Scientist: A tryptophan sits on a helix among the histidine-bearing loops of this site. The target is a bacterial 3-keto-disaccharide hydrolase domain-containing protein, and the design is a 66-residue minibinder.

Target sequence: MRSVVLALALTLSAHVTHAEERPLFNGRDLTGWTHVGAGQVVVENGLLKTVGGMGLLYYAGEKFGDCVIRVVYRTTTVDDNSGIFVRIPEPPKDAWQAVHTGYEIQILENFPSNYVLSEHQKKFGTSWHTTGAIYSMSPALAKPQKPVGEWNTMEIELRGPRTMVRLNGVLVNDFVEGSTVPPREHSYEPVRGRRPDVGYIGIQNHHEPQTVLFREITVIR

Starting binder: GMTPEEKAALAAELRAAIKAAQEEIDILDEQLQNSTDGEANAKKLNRIDYGQEKVDRLLWQLLPLH

Modelled complex:
Amino acid sequence: MRSVVLALALTLSAHVTHAEERPLFNGRDLTGWTHVGAGQVVVENGLLKTVGGMGLLYYAGEKFGDCVIRVVYRTTTVDDNSGIFVRIPEPPKDAWQAVHTGYEIQILENFPSNYVLSEHQKKFGTSWHTTGAIYSMSPALAKPQKPVGEWNTMEIELRGPRTMVRLNGVLVNDFVEGSTVPPREHSYEPVRGRRPDVGYIGIQNHHEPQTVLFREITVIR
Amino acid sequence: GMTPEEKAALAAELRAAIKAAQEEIDILDEQLQNSTDGEANAKKLNRIDYGQEKVDRLLWQLLPLH
């Protein structure tokens, strides 16, 4: 009776809930990761910690197709700026190649330029550039982020041309390539157009004192 | 604290510094529209990014003077 119950539970788990989860961050070092650009991302107390500069830590060991990327992070100040990059087509030489050629799922609660609004921001608001947005291309639908110092769980679901983002269980973005996006206005914005169905992922580090801590970066297939 | 005259003078100084920083950002952004040199472009993009950070710091100083 115990063996049958155990076997049934294992069988049920294998058929219903078994998704392959693979931590990309091992909690100890940067195995599999490569940093480009300025500043750095360091491992401190079992966490990834962004340090200064405009840089990118990308997972050089593999490109990713259809998956869910689970990211557990927290901010340390209201002004912190980071982002999760997906669909980077080539190994980037610096962070700007990732900005121009991938998608950035933004981490920014208090976007500094919100106080000096562009004509686009005056007309359409700032949700195109804050947490959960696909930077300048698809606006965040809600602001379910937890306060500074508390852990957020972001899930980025990649399905061919579709990118869905959930933050703390709330859908904040659902973007399909071919949707109308604002024209590119600035050299520091992503180039408009399609991204590859298989690409690199990374995390952004930004200027001091901006510090974001990452506890988990896991791929779920 | 500050007198109204001191606040007005500081606010004018901050607005001028913000304007100058933003003008530099705009010049660099325009230059990048016409450039295909990837290494030089990355350096100019870094200068834009530092300039945007400077604008934000100046804005934080200016807001309480309103």

Colleague: Every complex here is modelled, so structures and binding outcomes alike are predictions, not measurements. Each mutant is compared with the parent, the best design so far.

Scientist: Should I prioritize N46V+D56K when choosing which binders to make?

Colleague: No, predicted binding falls sharply. On the binder's second helix, N46 hydrogen-bonds to target W96 and D56 rests against target P112. Valine's side chain cannot make that bond, and lysine reverses a charge. The mutant has no reliable placement, and either mutation could be responsible.

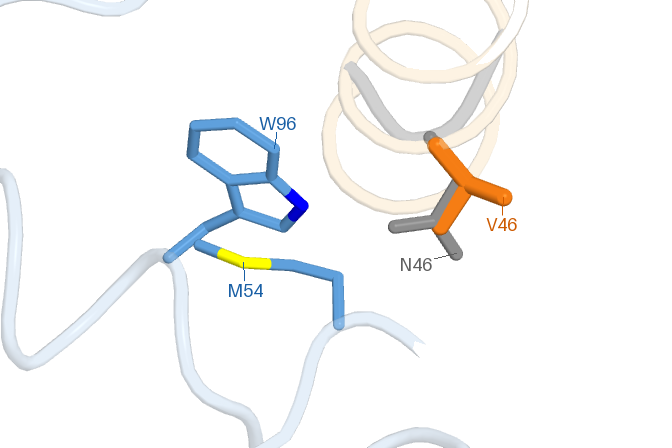
N46V overlaid on the parent's pose, with the old side chain gray, the new one orange, and target M54 and W96 blue. Dashes in these pictures mark polar contacts in a single prediction; the text follows the consensus of the predictions, so the two can differ.

Scientist: Is D29G+N46L an upgrade?

Colleague: No, a large predicted downgrade. D29, on the binder's first helix, hydrogen-bonds to target H186 and S187, including the serine's backbone. Glycine removes that side chain, while leucine at 46 offers target W96 no polar partner. Losing both attachments may be why the complex becomes uncertain.

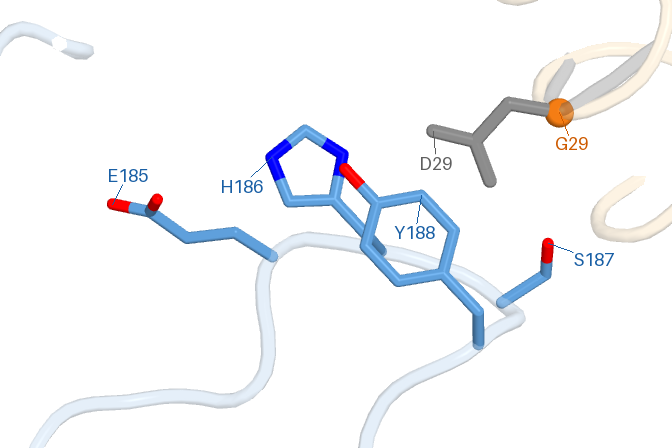
D29G overlaid on the parent's pose, near target H186 and S187.

Scientist: How does predicted affinity change with N46D+D56L?

Colleague: It falls steeply, with no dependable binding mode. Aspartate keeps asparagine's shape but brings a charge beside target W96, and leucine removes a charge near target P112. Their effects can't be separated here.

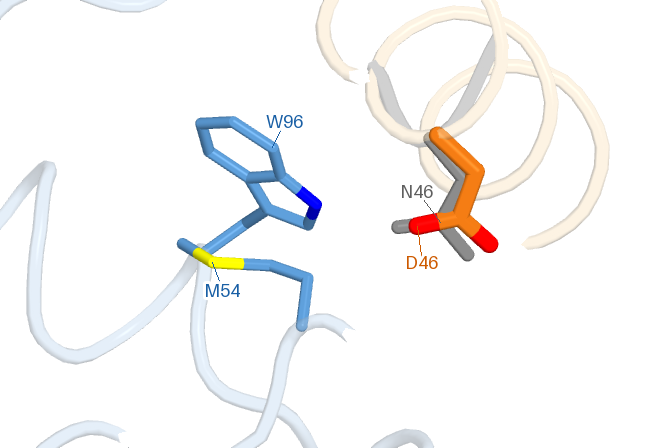
N46D on the parent's pose, beside target M54 and W96.

Scientist: Is A42K+D49E a gain-of-affinity pair?

Colleague: No, it greatly reduces predicted affinity. Binder A42 only grazes target D94 and W96, whereas binder D49 lies against W96 and hydrogen-bonds to target H206 and H207. Both replacements are longer, and lysine adds a positive charge, but the mutant's placement is too doubtful to show what goes amiss.

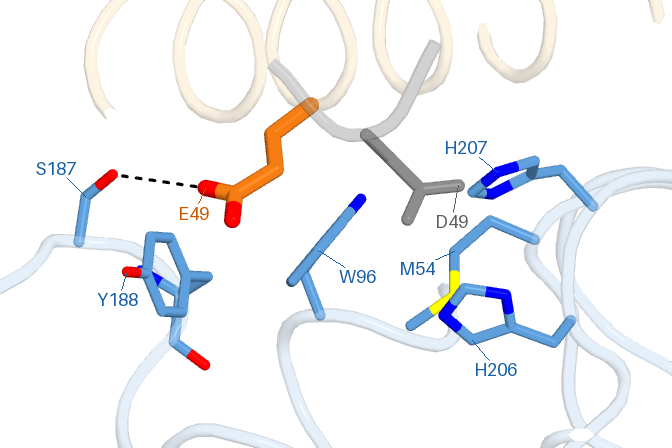
D49E with target W96, H206 and H207.

Scientist: Would D29E+N46D hurt the binder's grip?

Colleague: Yes, it is expected to weaken badly, leaving no convincing complex. Glutamate's extra carbon may push the acid at 29 out of register with target H186 and S187, and the partner of target W96 changes again. Every mutant at binder 46 has fared poorly, though always alongside another mutation.

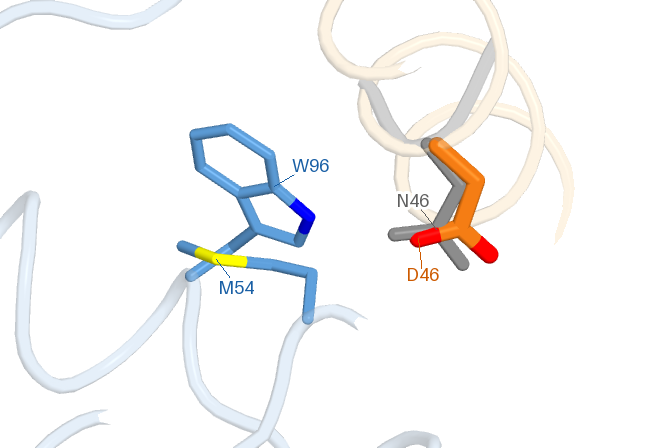
N46D superimposed on the parent's pose, with target M54 and W96.

Scientist: Does Q52F+D56L hold on more tightly?

Colleague: Seemingly not; its modelled grip loosens greatly. Binder Q52 just brushes target Y188, and binder D56 meets target P112. Two hydrophobic replacements could in principle bury more surface, but no trustworthy arrangement emerges, and the old contacts don't explain the loss.

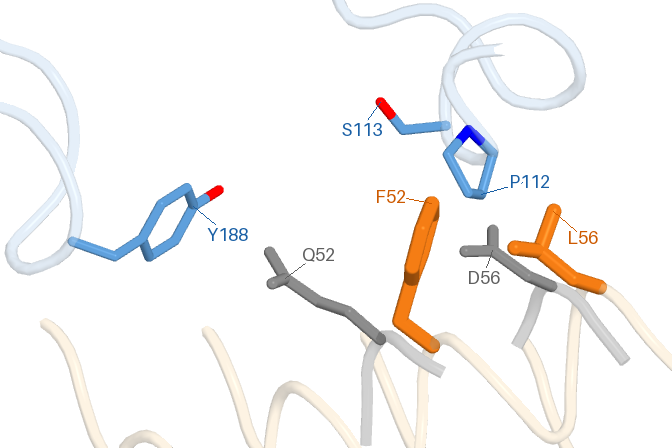
Q52F+D56L on the parent's pose, with target P112, S113 and Y188.

Scientist: Should D49L+Q52L be a priority?

Colleague: No, computed binding drops a long way, and the docking is uncertain. Leucine at 49 cannot reproduce aspartate's hydrogen bonds to target H206 and H207. That is a plausible cost, although the other leucine, near target Y188, may contribute.

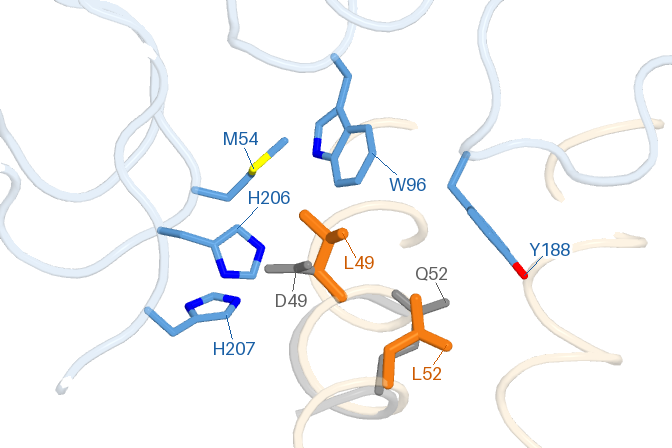
D49L+Q52L on the parent's pose, with target Y188, H206 and H207.

Scientist: Is L45M+L63F an upgrade?

Colleague: No, a severe downgrade in the predictions. Binder L45 nestles among target W96, S187 and Y188, while binder L63 leans on target Y115. Both replacements stay hydrophobic, yet the mutant finds no clear seat, suggesting that shape matters at one or both positions.

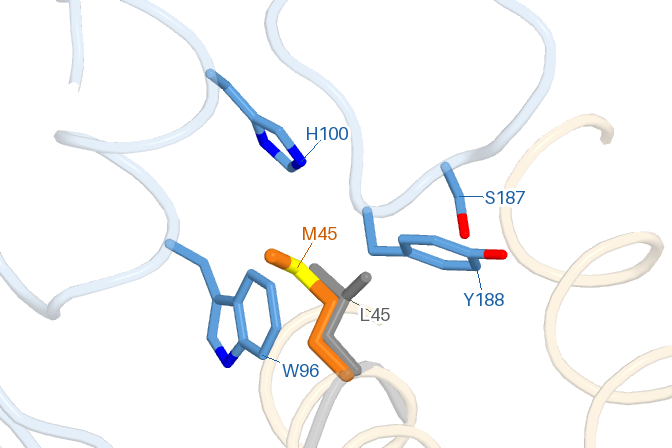
L45M on the parent's pose, among target W96, S187 and Y188.

Scientist: Describe the change in predicted affinity from D29H+W60L.

Colleague: It falls heavily, and the binder's position is unresolved. A histidine ring at 29 may not match aspartate's bonding geometry with target H186 and S187. Leucine also offers less surface than binder W60, which lies against target N110.

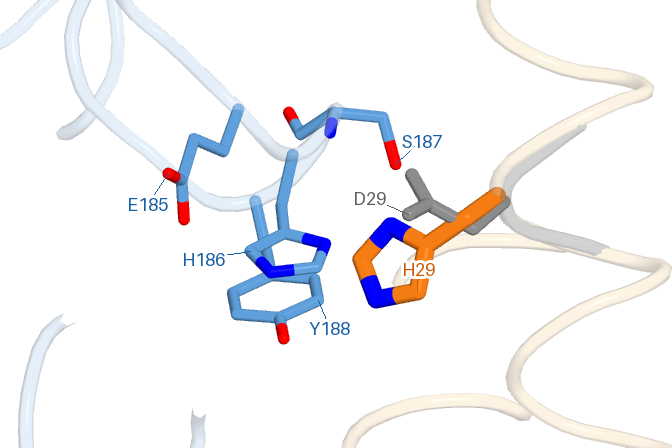
D29H on the parent's pose, near target H186 and S187.

Scientist: Does L45G+E53D gain affinity?

Colleague: No, it loses a great deal of predicted affinity and has no credible pose. Glycine strips away the side chain touching target W96, S187 and Y188, and tends to destabilize helices. Binder E53 contacts target H207 and hydrogen-bonds to target Q210, which the shorter aspartate might not reach.

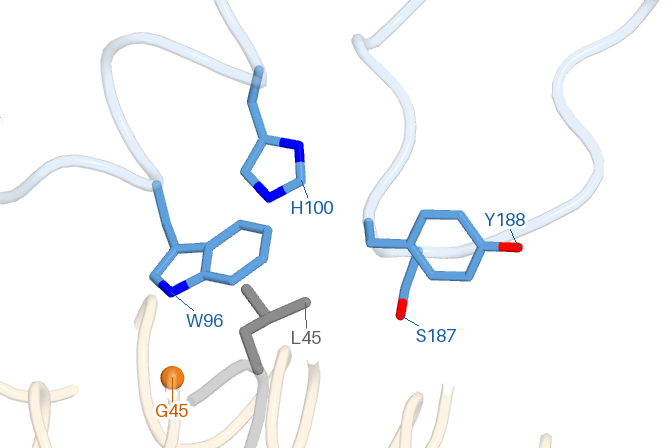
L45G with target W96, S187 and Y188.

Scientist: Would A42I+L59I hurt the grip?

Colleague: No, binding is predicted to hold about steady. Binder I42 now rests on target W96, I59 keeps leucine's contact with target V116, and binder D29 picks up target Y188. The added contact brings no clear advantage, so the starting design remains the parent.

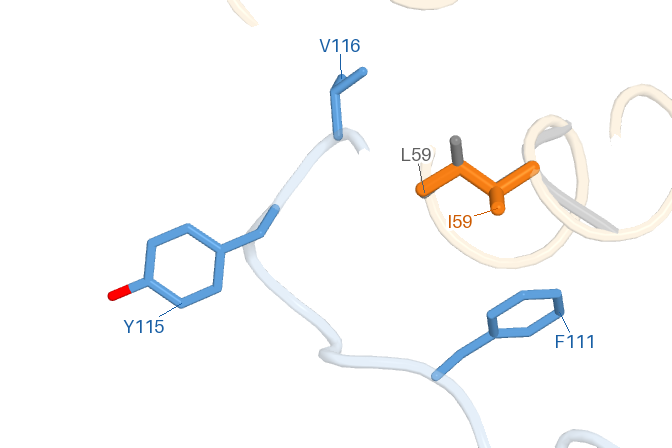
L59I near target F111, Y115 and V116, with the parent overlaid on the mutant's pose.

Scientist: Does D49E+W60R hold the target more tightly?

Colleague: Seemingly not; its computed grip stays similar, and it isn't kept. Binder E49 retains the hydrogen bond to target H206 and touches M54 and W96, but loses H207. Binder R60 trades target N110 for a salt bridge with target D79, while binder L59 leaves target V116. Gains and losses may cancel. This casts suspicion on A42K in the earlier pairing with D49E, unless arginine is compensating here.

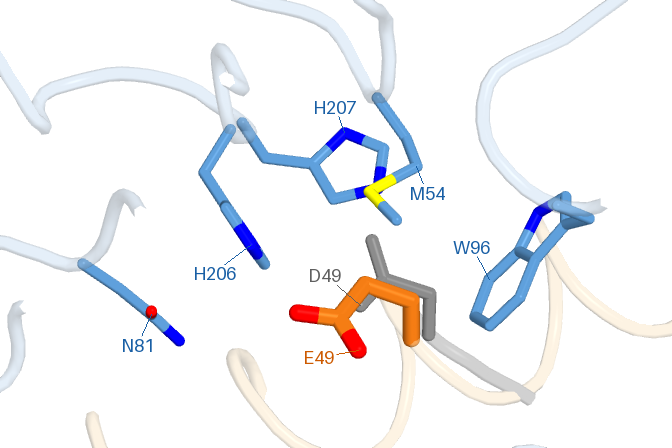
D49E with target M54, W96, H206 and H207.

Scientist: Should I prioritize L45K+L63F?

Colleague: No, expected binding falls drastically, without a well-defined complex. Lysine puts a charge where leucine meets the rings of target W96 and Y188, which is probably costly. But L63F, by target Y115, now appears in two poor mutants, so it could also be at fault.

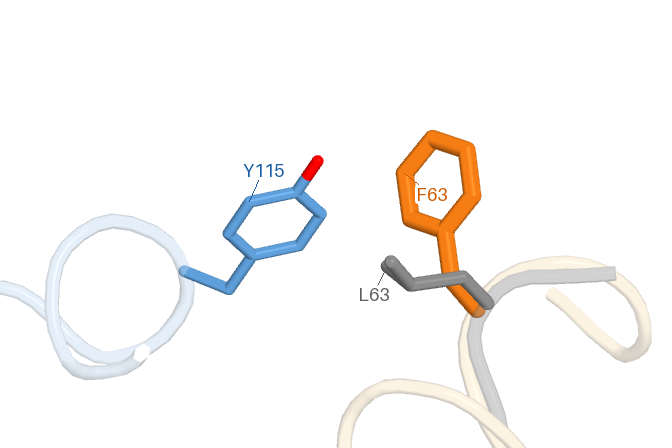
L63F on the parent's pose, beside target Y115.

Scientist: Is D49R+Y50R an upgrade?

Colleague: No, a major predicted downgrade. Binder D49 bonds to target H206 and H207, and binder Y50 lies against H207. Two long, positive side chains probably suit those histidines poorly, though the modelled arrangement is too unsure to confirm it.

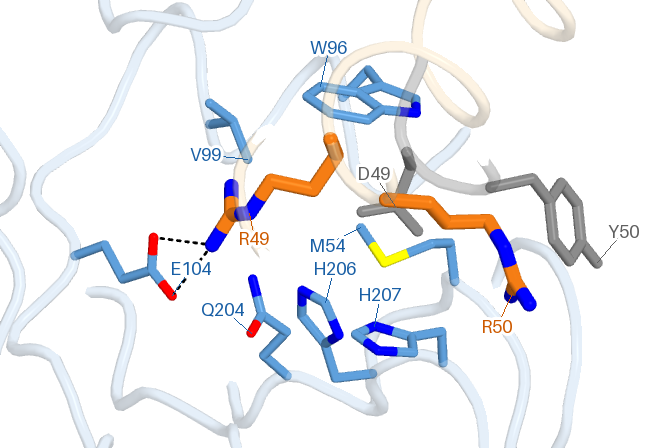
D49R+Y50R with target W96, H206 and H207.

Scientist: What happens to predicted affinity with E53S+L59S?

Colleague: It rises, and this mutant becomes the parent. Binder S53 gives up glutamate's hydrogen bond to target Q210 and only skims H206, H207 and Q210. Binder S59 exchanges packing against target V116 for a backbone hydrogen bond with target N114. Elsewhere, binder V55 gains contact with target Y115, binder D56 hydrogen-bonds to that tyrosine, and binder W60 reaches target D79. Smaller side chains may let the helix settle differently against the loops, but neither serine can take sole credit.

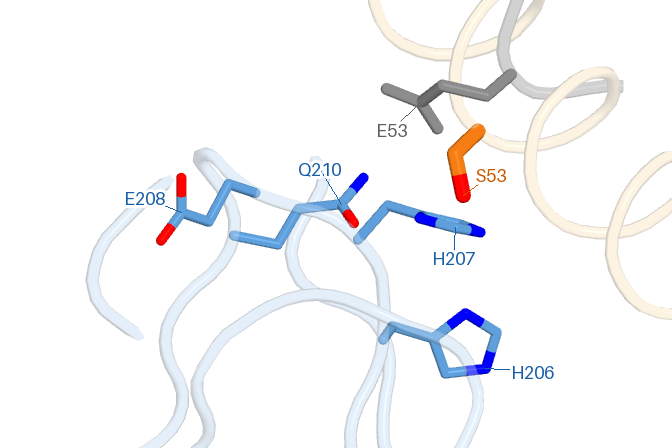
E53S with target H206, H207 and Q210.

Scientist: Is A42V+D56L a gain-of-affinity pair?

Colleague: Yes, predicted affinity improves greatly, and both mutations carry forward. Binder V42, like alanine, hardly meets target D94 and W96. Binder L56 loses aspartate's hydrogen bond to target Y115 but fits against D79, L108, F111 and Y115, a largely hydrophobic patch. Binder Q22 gains target V116 and binder R57 gains target D79, while binder H66 leaves target N114.

The contacts point toward leucine, although it is never changed alone. D56L also appears in two poor mutants, so its value probably depends on context: either the serines open the way to this patch, or N46D and Q52F mask its benefit.

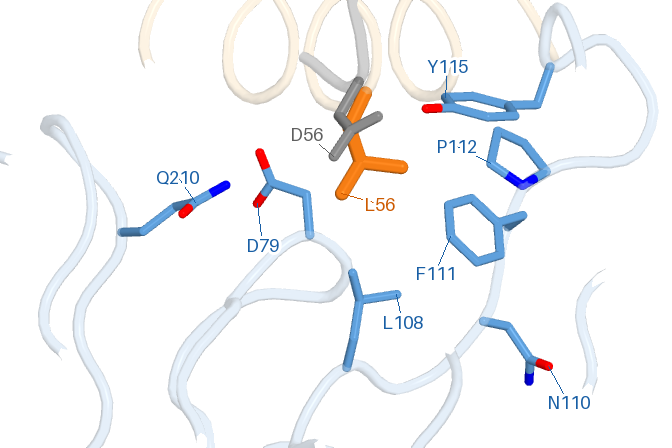
D56L among target D79, L108, F111 and Y115.

Scientist: Would V42F+S53T hurt the binder's grip?

Colleague: Yes, modelled binding weakens severely, so the parent stays. Binder V42 sits at the fringe of target D94 and W96, and binder S53 at the fringe of target H206, H207 and Q210. Light contact need not mean spare room: a bulky ring or threonine's added methyl might crowd the target. With no secure placement, the cause stays open.

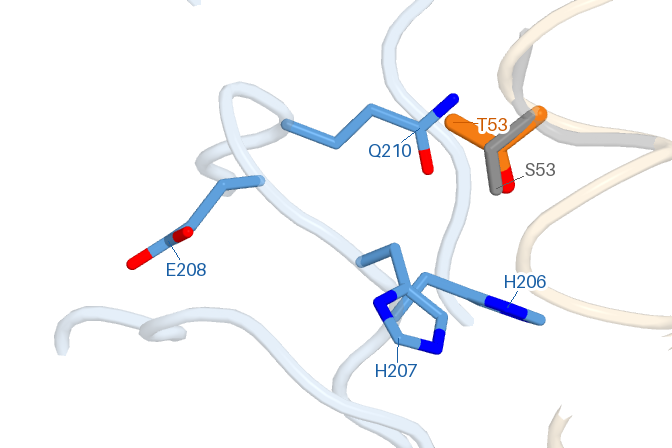
S53T on the parent's pose, near target H206, H207 and Q210.

Scientist: Which design ranks best overall?

Colleague: The one carrying A42V+E53S+D56L+L59S, which is predicted to bind far better than the start and has a confidently modelled interface.

Its sequence: GMTPEEKAALAAELRAAIKAAQEEIDILDEQLQNSTDGEANVKKLNRIDYGQSKVLRLSWQLLPLH

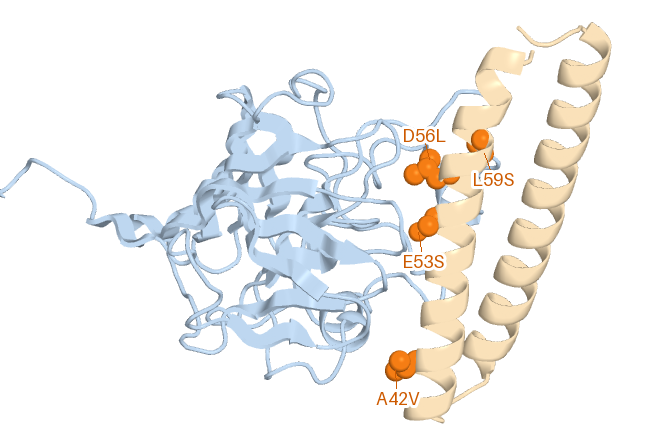
The whole final complex, with the target pale blue, the binder pale orange, and the side chains that differ from the start as orange spheres.

Scientist: So what does this target want from a binder?

Colleague: The predictions favor short polar side chains around a hydrophobic contact. Binder D29 bonds to target H186 and S187, binder N46 to target W96, and binder D49 to target H206, where glutamate is also tolerated in one pairing. Among them, the binder's aliphatic L45 and I48 cover target Y188, with L45 also against W96.

Farther along, they favor leucine at binder 56 against target L108, F111 and Y115, in the company of small serines at 53 and 59. Binder R57 supplies a positive charge for target D79, and binder W60 spreads a broad ring over target V78, D79, N110 and P112.

They discourage replacing binder D29, N46 or L45, and putting leucine or arginine at 49, lysine or phenylalanine at 42, hydrophobic residues at 52, threonine at 53 or phenylalanine at 63. Those cautions all come from paired mutations, so each is provisional. The favored binder keeps its hydrogen bonds around the target's tryptophan and histidines while seating a leucine in the hydrophobic loop patch.